# Side-chain replacements in a minibinder against a DUF4160 protein

The target is a DUF4160 domain-containing protein from Pseudomonadota.

Target sequence: MTTKYRFREKYRIQLREKDHPPPHVHLTGGGMDVMLSLETVEVMMGKAPPLIIKEALAWVSAHQMQLLEDWKRCYP

Starting binder sequence: MSKEEKIAFLNRSIRRYFAIVISILADDVKRTGKNAELLARAKEVLERFKKDPSDEILDELERIFEEMLKVVGMDPTPFRELFRLAYEARRSQ

This is the structural model for those sequences.
């Protein structure tokens, strides 16, 4: 598990090794665990406040290429 | 990844990112009653970029993007990194 980003002190965007496809990252913190698709840049599962979701998806969209490359290294 | 594939990928990432920031700005406009003109400009430029992701429109998008991020108080670092990659991909041989 690798934390790729932290924001608002308590939220994290994490890539987990050996996680199931399709490619995704986890938005965690504040007792939440939200799966975000790296292919579509959308919520796959989980709930969080709308602004927190939007900020996370904005960050993921900005880093989409790098995150997909990182995912591929975990599942060659 | 070919040059053309990389440019297309980065254009899609830019469109998504910009659209999400527009959504955040729209919420902010509803709450404050301010910056409706910026929101309208952002929406218009995004539509032009979707149809024609030329260097001229990318430059305009960059300026509006920076302005939106300041208004909503978002970290501009991811935006600067993504735009650097976008310009680099267009200039690569």
């Amino acid at each position: 598990m690798t934390t790729k980003y932290r924001f608002r002190e308590k939220y994290r965007i994490q890539l987990r090794e050996k996680d199931h496809p399709p490619p995704h990252v986890h938005l965690t913190g504040g007792g939440m665990d939200v799966m975000l698709s790296l292919e579509t840049v959308e919520v796959m599962m989980g709930k969080a406040p709308p602004l927190i979701i939007k900020e996370a998806l904005a960050w993921v969209s900005a880093h989409q290429m790098q995150l997909l490359e990182d995912w591929k290294r975990c599942y060659p | 990844m070919s040059k053309e594939e990389k440019i297309a990928f980065l254009n899609r990432s830019i469109r998504r990112y910009f659209a999400i920031v527009i959504s955040i700005l729209a919420d902010d406009v509803k709450r404050t009653g301010k910056n409706a003109e910026l929101l309208a400009r952002a929406k218009e430029v995004l539509e032009r970029f979707k149809k024609d992701p030329s260097d001229e429109i990318l430059d305009e998008l960059e300026r509006i993007f920076e302005e939106m991020l300041k208004v909503v108080g978002m970290d501009p670092t991811p935006f600067r990194e993504l735009f650097r990659l976008a310009y680099e991909a267009r200039r690569s041989q």

The structures are computed rather than measured, so every effect on binding is a prediction too.

## D52N

Binder Asp52 sits in a loop and makes no lasting contact with the target. With asparagine there, predicted affinity decreases. The amide is no more engaged than the carboxylate, so the contacts offer no explanation, and the starting design remains the reference.

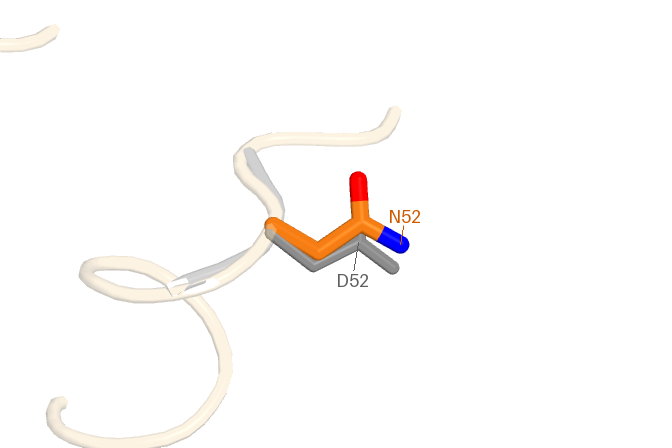
D52N, with no target residue near enough to draw; throughout the close-ups, the old side chain is gray, the new one orange and target residues blue. Dashes in these pictures mark polar contacts in a single prediction; the description keeps to bonds found in a majority of the models.

## K50A

This design shortens Lys50, on binder helix 2 and also clear of the interface, to alanine. Predicted affinity decreases, and lysine stays. Ala50 has no steady partner on the target either, so any effect is presumably indirect.

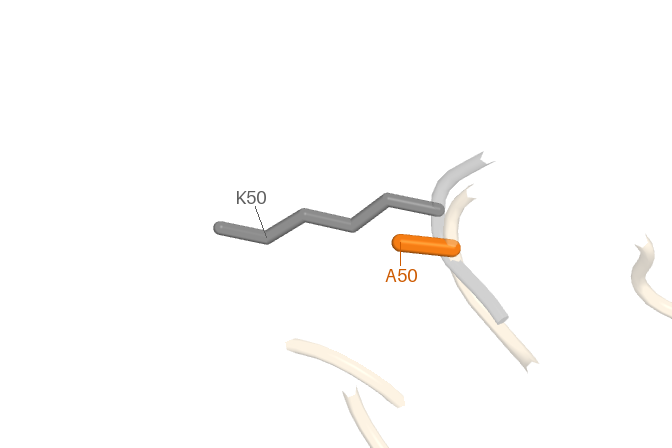
K50A, with no target residue close enough to show.

## D27S

Asp27, on binder helix 1, forms a salt bridge with target Lys54. Replacing it with serine brings a large decrease in predicted affinity. Ser27 only grazes the lysine: a short, neutral hydroxyl is probably a poor substitute for a carboxylate opposite that positive charge. The reference keeps aspartate.

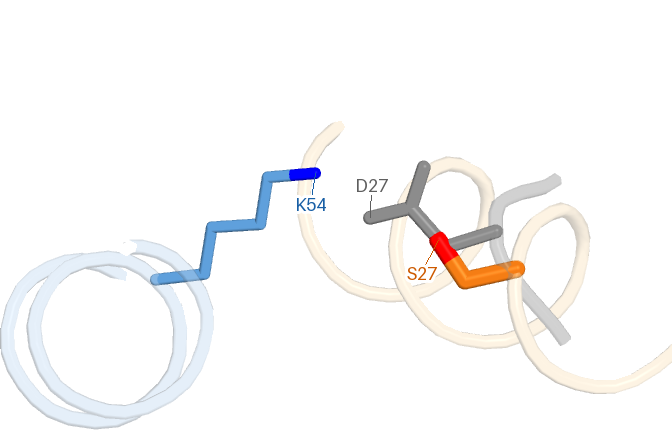
D27S beside target Lys54.

## D75L

Binder Asp75 lies in a loop, just brushing target Tyr5. On replacement with leucine, predicted affinity decreases sharply, and the design is set aside. Leu75 makes the same marginal contact, which does not account for so large a change.

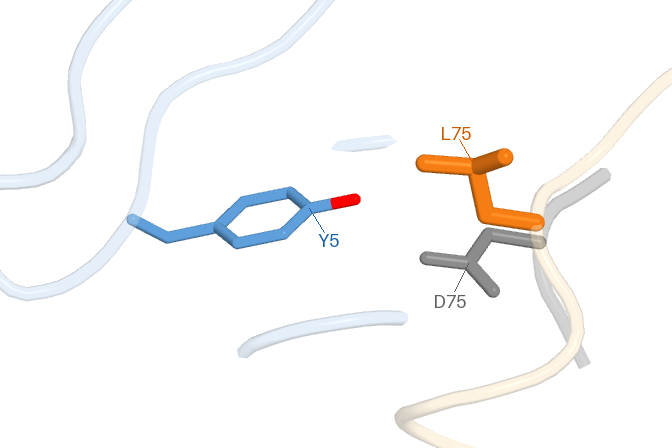
D75L beside target Tyr5.

## A89V

Ala89, on binder helix 4, has no persistent target contact. Valine here increases predicted affinity, and this design becomes the reference. Val89 does not engage the target either. Its extra bulk might improve packing within the binder, but the interface contacts cannot tell us.

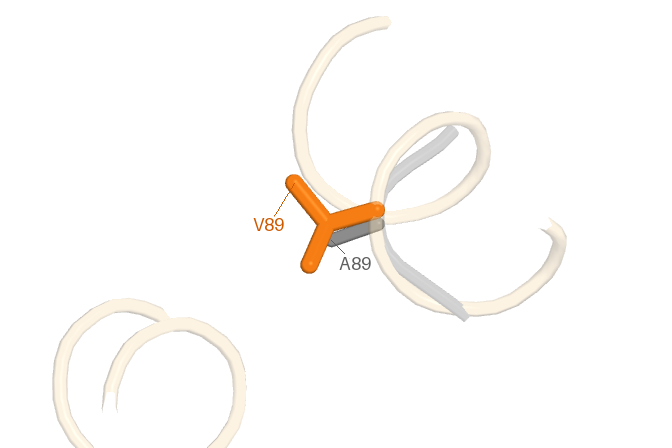
A89V, with no target residue within drawing range.

## Y17N

Tyr17, on binder helix 1, lies against target Ala58 and Ala62 and shares a backbone hydrogen bond with target Ser61. Predicted affinity decreases steeply when it becomes asparagine.

Asn17 hydrogen-bonds to Ser61 and touches Ala62, but leaves Ala58. Binder Ser13 and Arg16 also bond to Ser61, and binder Met74 meets target Glu55. Meanwhile binder Lys6 and Leu10 lose target Met65, and binder Phe9 loses target Leu68. The amide may draw the helix into a polar arrangement at the expense of nonpolar packing. Tyrosine is retained.

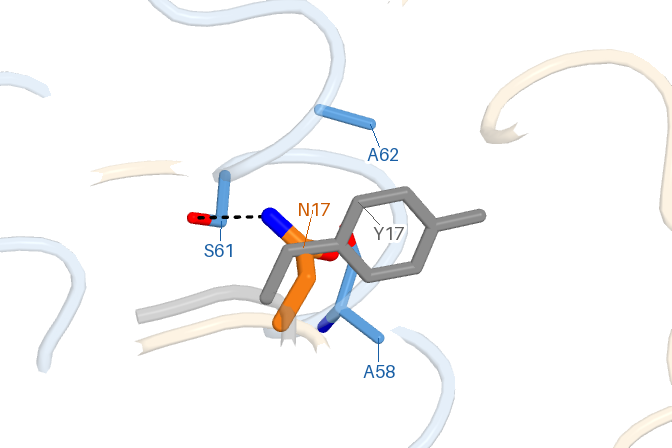
Y17N with target Ala58, Ser61 and Ala62.

## F9W

Phe9, early in binder helix 1, rests on target Gln64, Met65 and Leu68. Enlarging it to tryptophan causes a large decrease in predicted affinity, so the reference stands.

Trp9 keeps those partners, and binder Arg16 and Glu81 gain contacts with target Ser61 and His63, respectively. However, binder Lys6 comes away from Met65. The indole may fit this patch less well than a phenyl ring, even while touching the same residues.

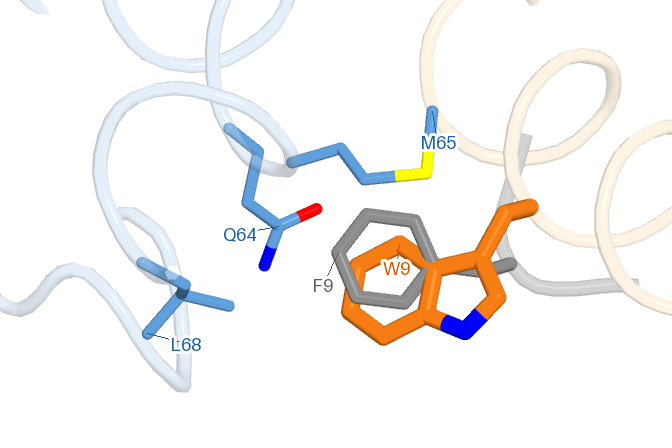
F9W with target Gln64, Met65 and Leu68.

## I24V

Binder Ile24, on helix 1, sits against target Leu51 and Lys54. Trimming it to valine leaves predicted affinity essentially unchanged.

Val24 reaches both partners, suggesting that the smaller branched side chain suffices. Target Ser61 exchanges its backbone hydrogen bond with binder Tyr17 for contacts with binder Ser13 and Arg16, and binder Asp75 bonds to target Tyr5. With no net benefit, isoleucine stays.

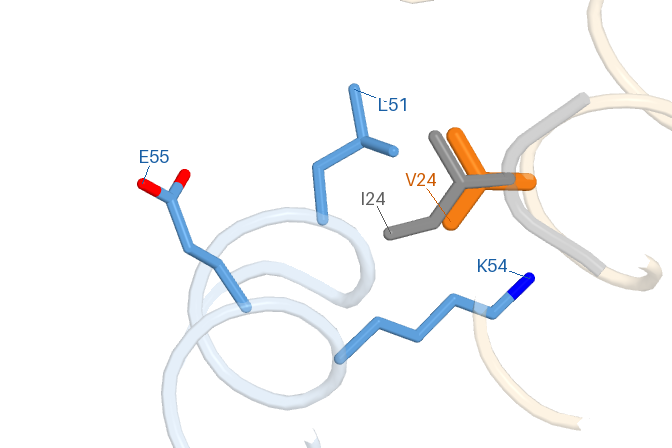
I24V with target Leu51, Lys54 and Glu55.

## E81Q

Glu81, on binder helix 4, skims target His63. Predicted affinity holds steady with glutamine. The contact remains tenuous, so the charge appears to contribute little, and the replacement is not carried forward.

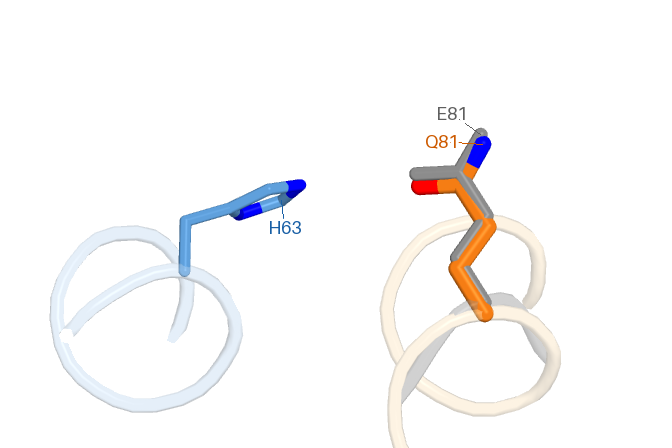
E81Q beside target His63.

## L82A

In the reference, Leu82 of binder helix 4 makes only glancing contact with target Ala62. Cut it back to alanine and predicted affinity increases.

Despite being smaller, Ala82 nestles against Ala62. Binder Arg16 now touches and hydrogen-bonds to target Ser61, while binder Tyr17 trades its backbone bond with that serine for packing. Binder Pro78 gives up its packing against target His63. A methyl group plausibly lets the helices settle together where leucine was too bulky. The new reference is A89V+L82A.

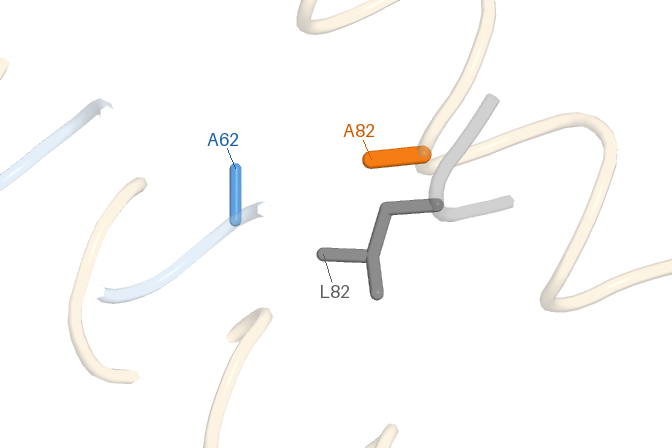
L82A beside target Ala62.

## L10I

Leu10, on binder helix 1, leans on target Met65. Its isomer isoleucine decreases predicted affinity markedly and is not adopted. Ile10 still meets Met65, but binder Pro78 loses a backbone hydrogen bond with target His63. Branching nearer the backbone may shift how the binder sits, though the contacts only partly explain the loss.

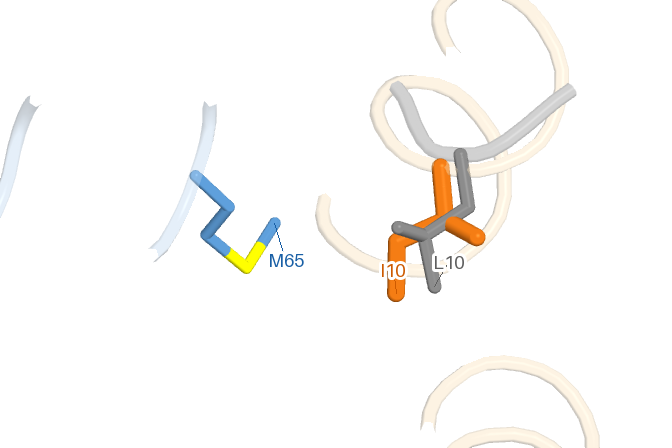
L10I beside target Met65.

## F9I

Here binder Phe9, which spans target Gln64, Met65 and Leu68, becomes isoleucine. Predicted affinity decreases, and phenylalanine stays.

Ile9 reaches only Met65, which binder Lys6 no longer touches. Binder Ser13 loses its hydrogen bond to Gln64 while gaining one to the backbone of target Ser61, and binder Arg16 loses its bond to Ser61. Taken with tryptophan, this suggests that shape matters here as well as hydrophobicity.

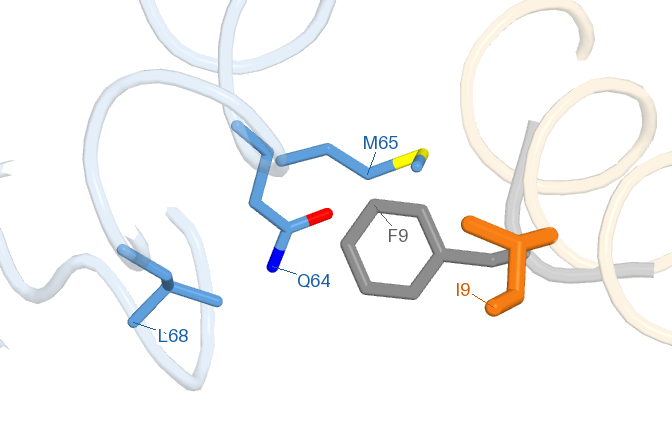
F9I with target Gln64, Met65 and Leu68.

## Y17A

Binder Tyr17 now covers target Ala58, Ser61 and Ala62. Reducing it to alanine makes no appreciable difference to predicted affinity, and the reference is unchanged.

Ala17 keeps Ala62 and shares a backbone hydrogen bond with Ser61, while binder Leu85 picks up target Gln66. The ring therefore seems dispensable. Asparagine's penalty may reflect its polar amide among the target's alanines, although it was tested before L82A.

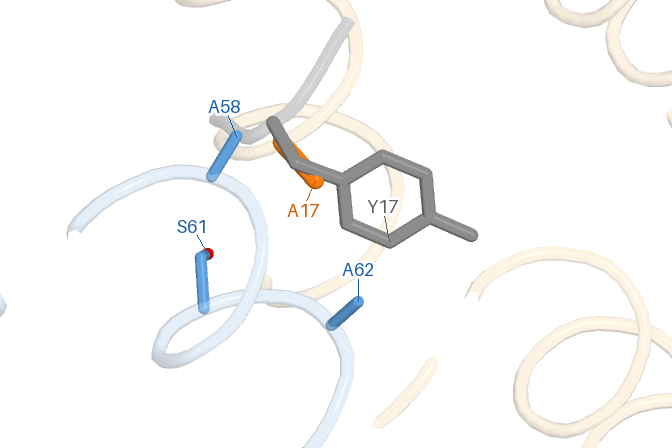
Y17A with target Ala58, Ser61 and Ala62.

## R16W

Arg16, on binder helix 1, lies along target Val41 and Ser61 and hydrogen-bonds to target Ser61 and Gln64. The change to tryptophan yields a large decrease in predicted affinity.

Trp16 touches target Thr40, Val41 and Gln64 without those hydrogen bonds. Binder Ser13 and Pro78 lose their backbone bonds with the target, and binder Tyr17 swaps packing against Ser61 for a backbone bond. New bonds from binder Asp75 to target Tyr5 and binder Glu81 to target His63 apparently cannot compensate. Arginine stays; its flexible stem and hydrogen-bonding tip probably suit this mixed surface better.

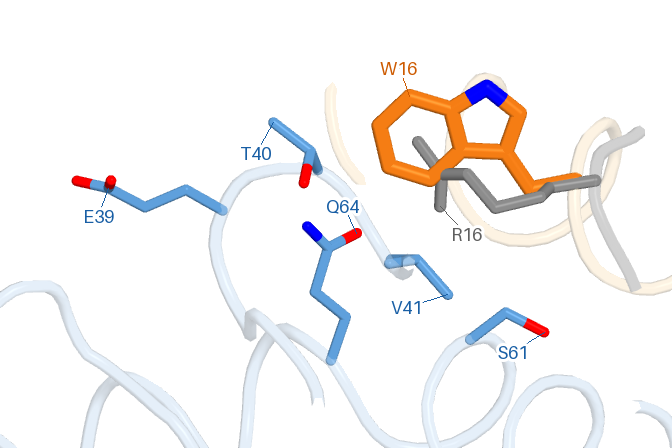
R16W with target Glu39, Thr40, Val41, Ser61 and Gln64.

## D75N

Binder Asp75, at the fringe of target Tyr5, is replaced with asparagine. Predicted affinity is about the same, and aspartate is kept. Asn75 is just as loosely engaged, so loss of charge alone is unlikely to explain the leucine result.

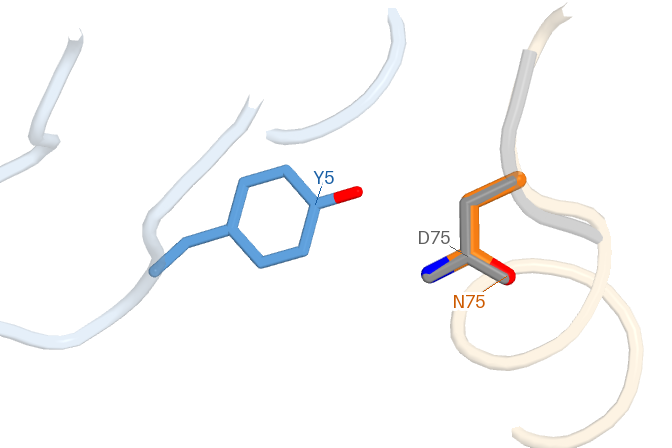
D75N beside target Tyr5.

## F9R

Arginine takes the place of binder Phe9 against target Gln64, Met65 and Leu68. Predicted affinity decreases, leaving the reference as it is.

Like isoleucine, Arg9 retains only Met65, and the neighboring binder residues Lys6, Ser13 and Arg16 rearrange in the same way. Such different side chains giving the same pattern points to the missing phenyl ring as the likely cause.

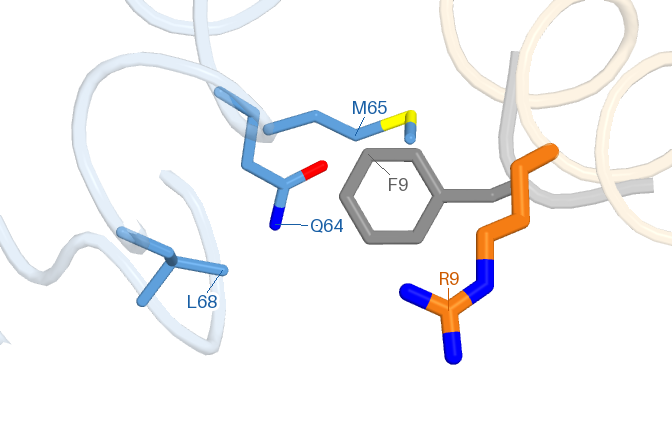
F9R with target Gln64, Met65 and Leu68.

## D75Y

This design puts tyrosine in place of binder Asp75, again at the edge of target Tyr5. There is no real change in predicted affinity, and aspartate remains. Tyr75 hardly engages Tyr5, despite its ring. Since this loop accepts both asparagine and tyrosine, neither charge nor size explains why leucine fared poorly in the starting design.

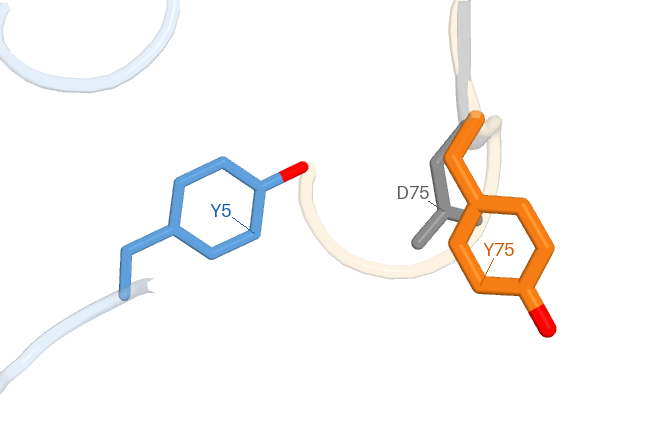
D75Y beside target Tyr5.

## S13V

Ser13, on binder helix 1, has a backbone hydrogen bond with target Ser61 and also bonds to target Gln64. With valine, predicted affinity decreases greatly, and serine is kept. The complex has no reliable modeled arrangement, so new contacts cannot be assigned. Plausibly, valine both removes a useful hydroxyl and crowds a tight polar site.

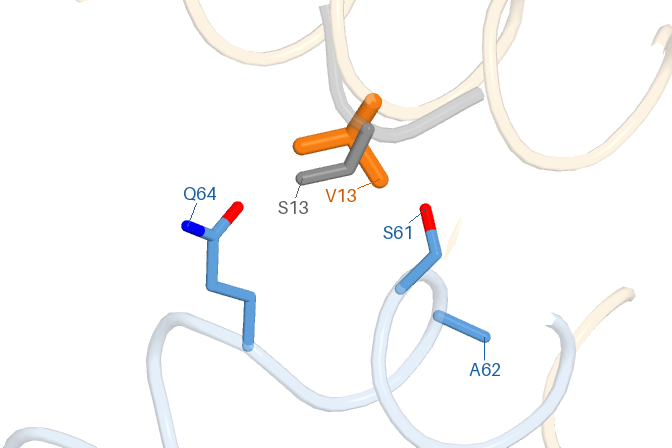
S13V with target Ser61, Ala62 and Gln64.

## The final design: A89V+L82A

The best design overall is A89V+L82A, with a confidently modeled interface and a large increase in predicted affinity over the start.

Final binder sequence: MSKEEKIAFLNRSIRRYFAIVISILADDVKRTGKNAELLARAKEVLERFKKDPSDEILDELERIFEEMLKVVGMDPTPFREAFRLAYEVRRSQ

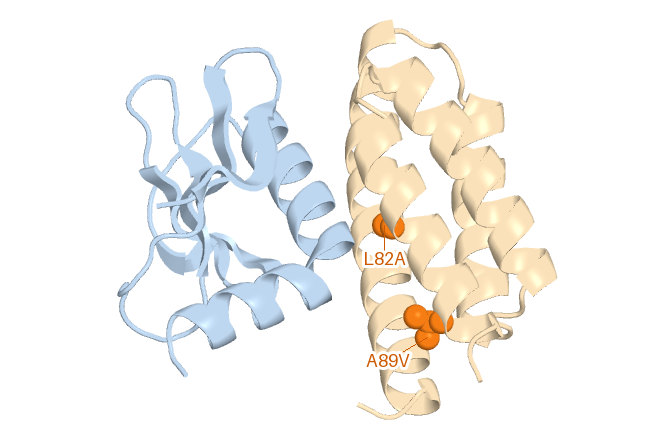
The whole final complex, with the target pale blue, the binder pale orange and side chains that differ from the start as orange spheres.

## What this target wants from a binder

The predictions favor a binder whose helix 1 runs along the target's helical surface from Leu51 to Leu68. At one end, they prefer binder Phe9 and Leu10 against target Met65, with the phenyl ring extending to Gln64 and Leu68. In the middle, they favor a small hydroxyl at binder position 13 and arginine at 16, bonding to target Ser61 and Gln64. At the other end, binder Asp27 pairs with target Lys54, and either isoleucine or valine serves at binder position 24.

On binder helix 4, alanine is favored at 82, opposite target Ala62, and valine at 89, away from the interface. Binder Ile20, Ser23, Met74, Pro78 and Phe79 also contact the target, but their preferences are untested. Binder position 17 accepts tyrosine or alanine, and 81 glutamate or glutamine.

The predictions argue against replacing binder Phe9 or the polar anchors at 13, 16 and 27, and against isoleucine at 10, asparagine at 17 and leucine at 75. They also favor keeping binder Lys50 and Asp52, a reminder that residues outside the interface are not automatically free to change.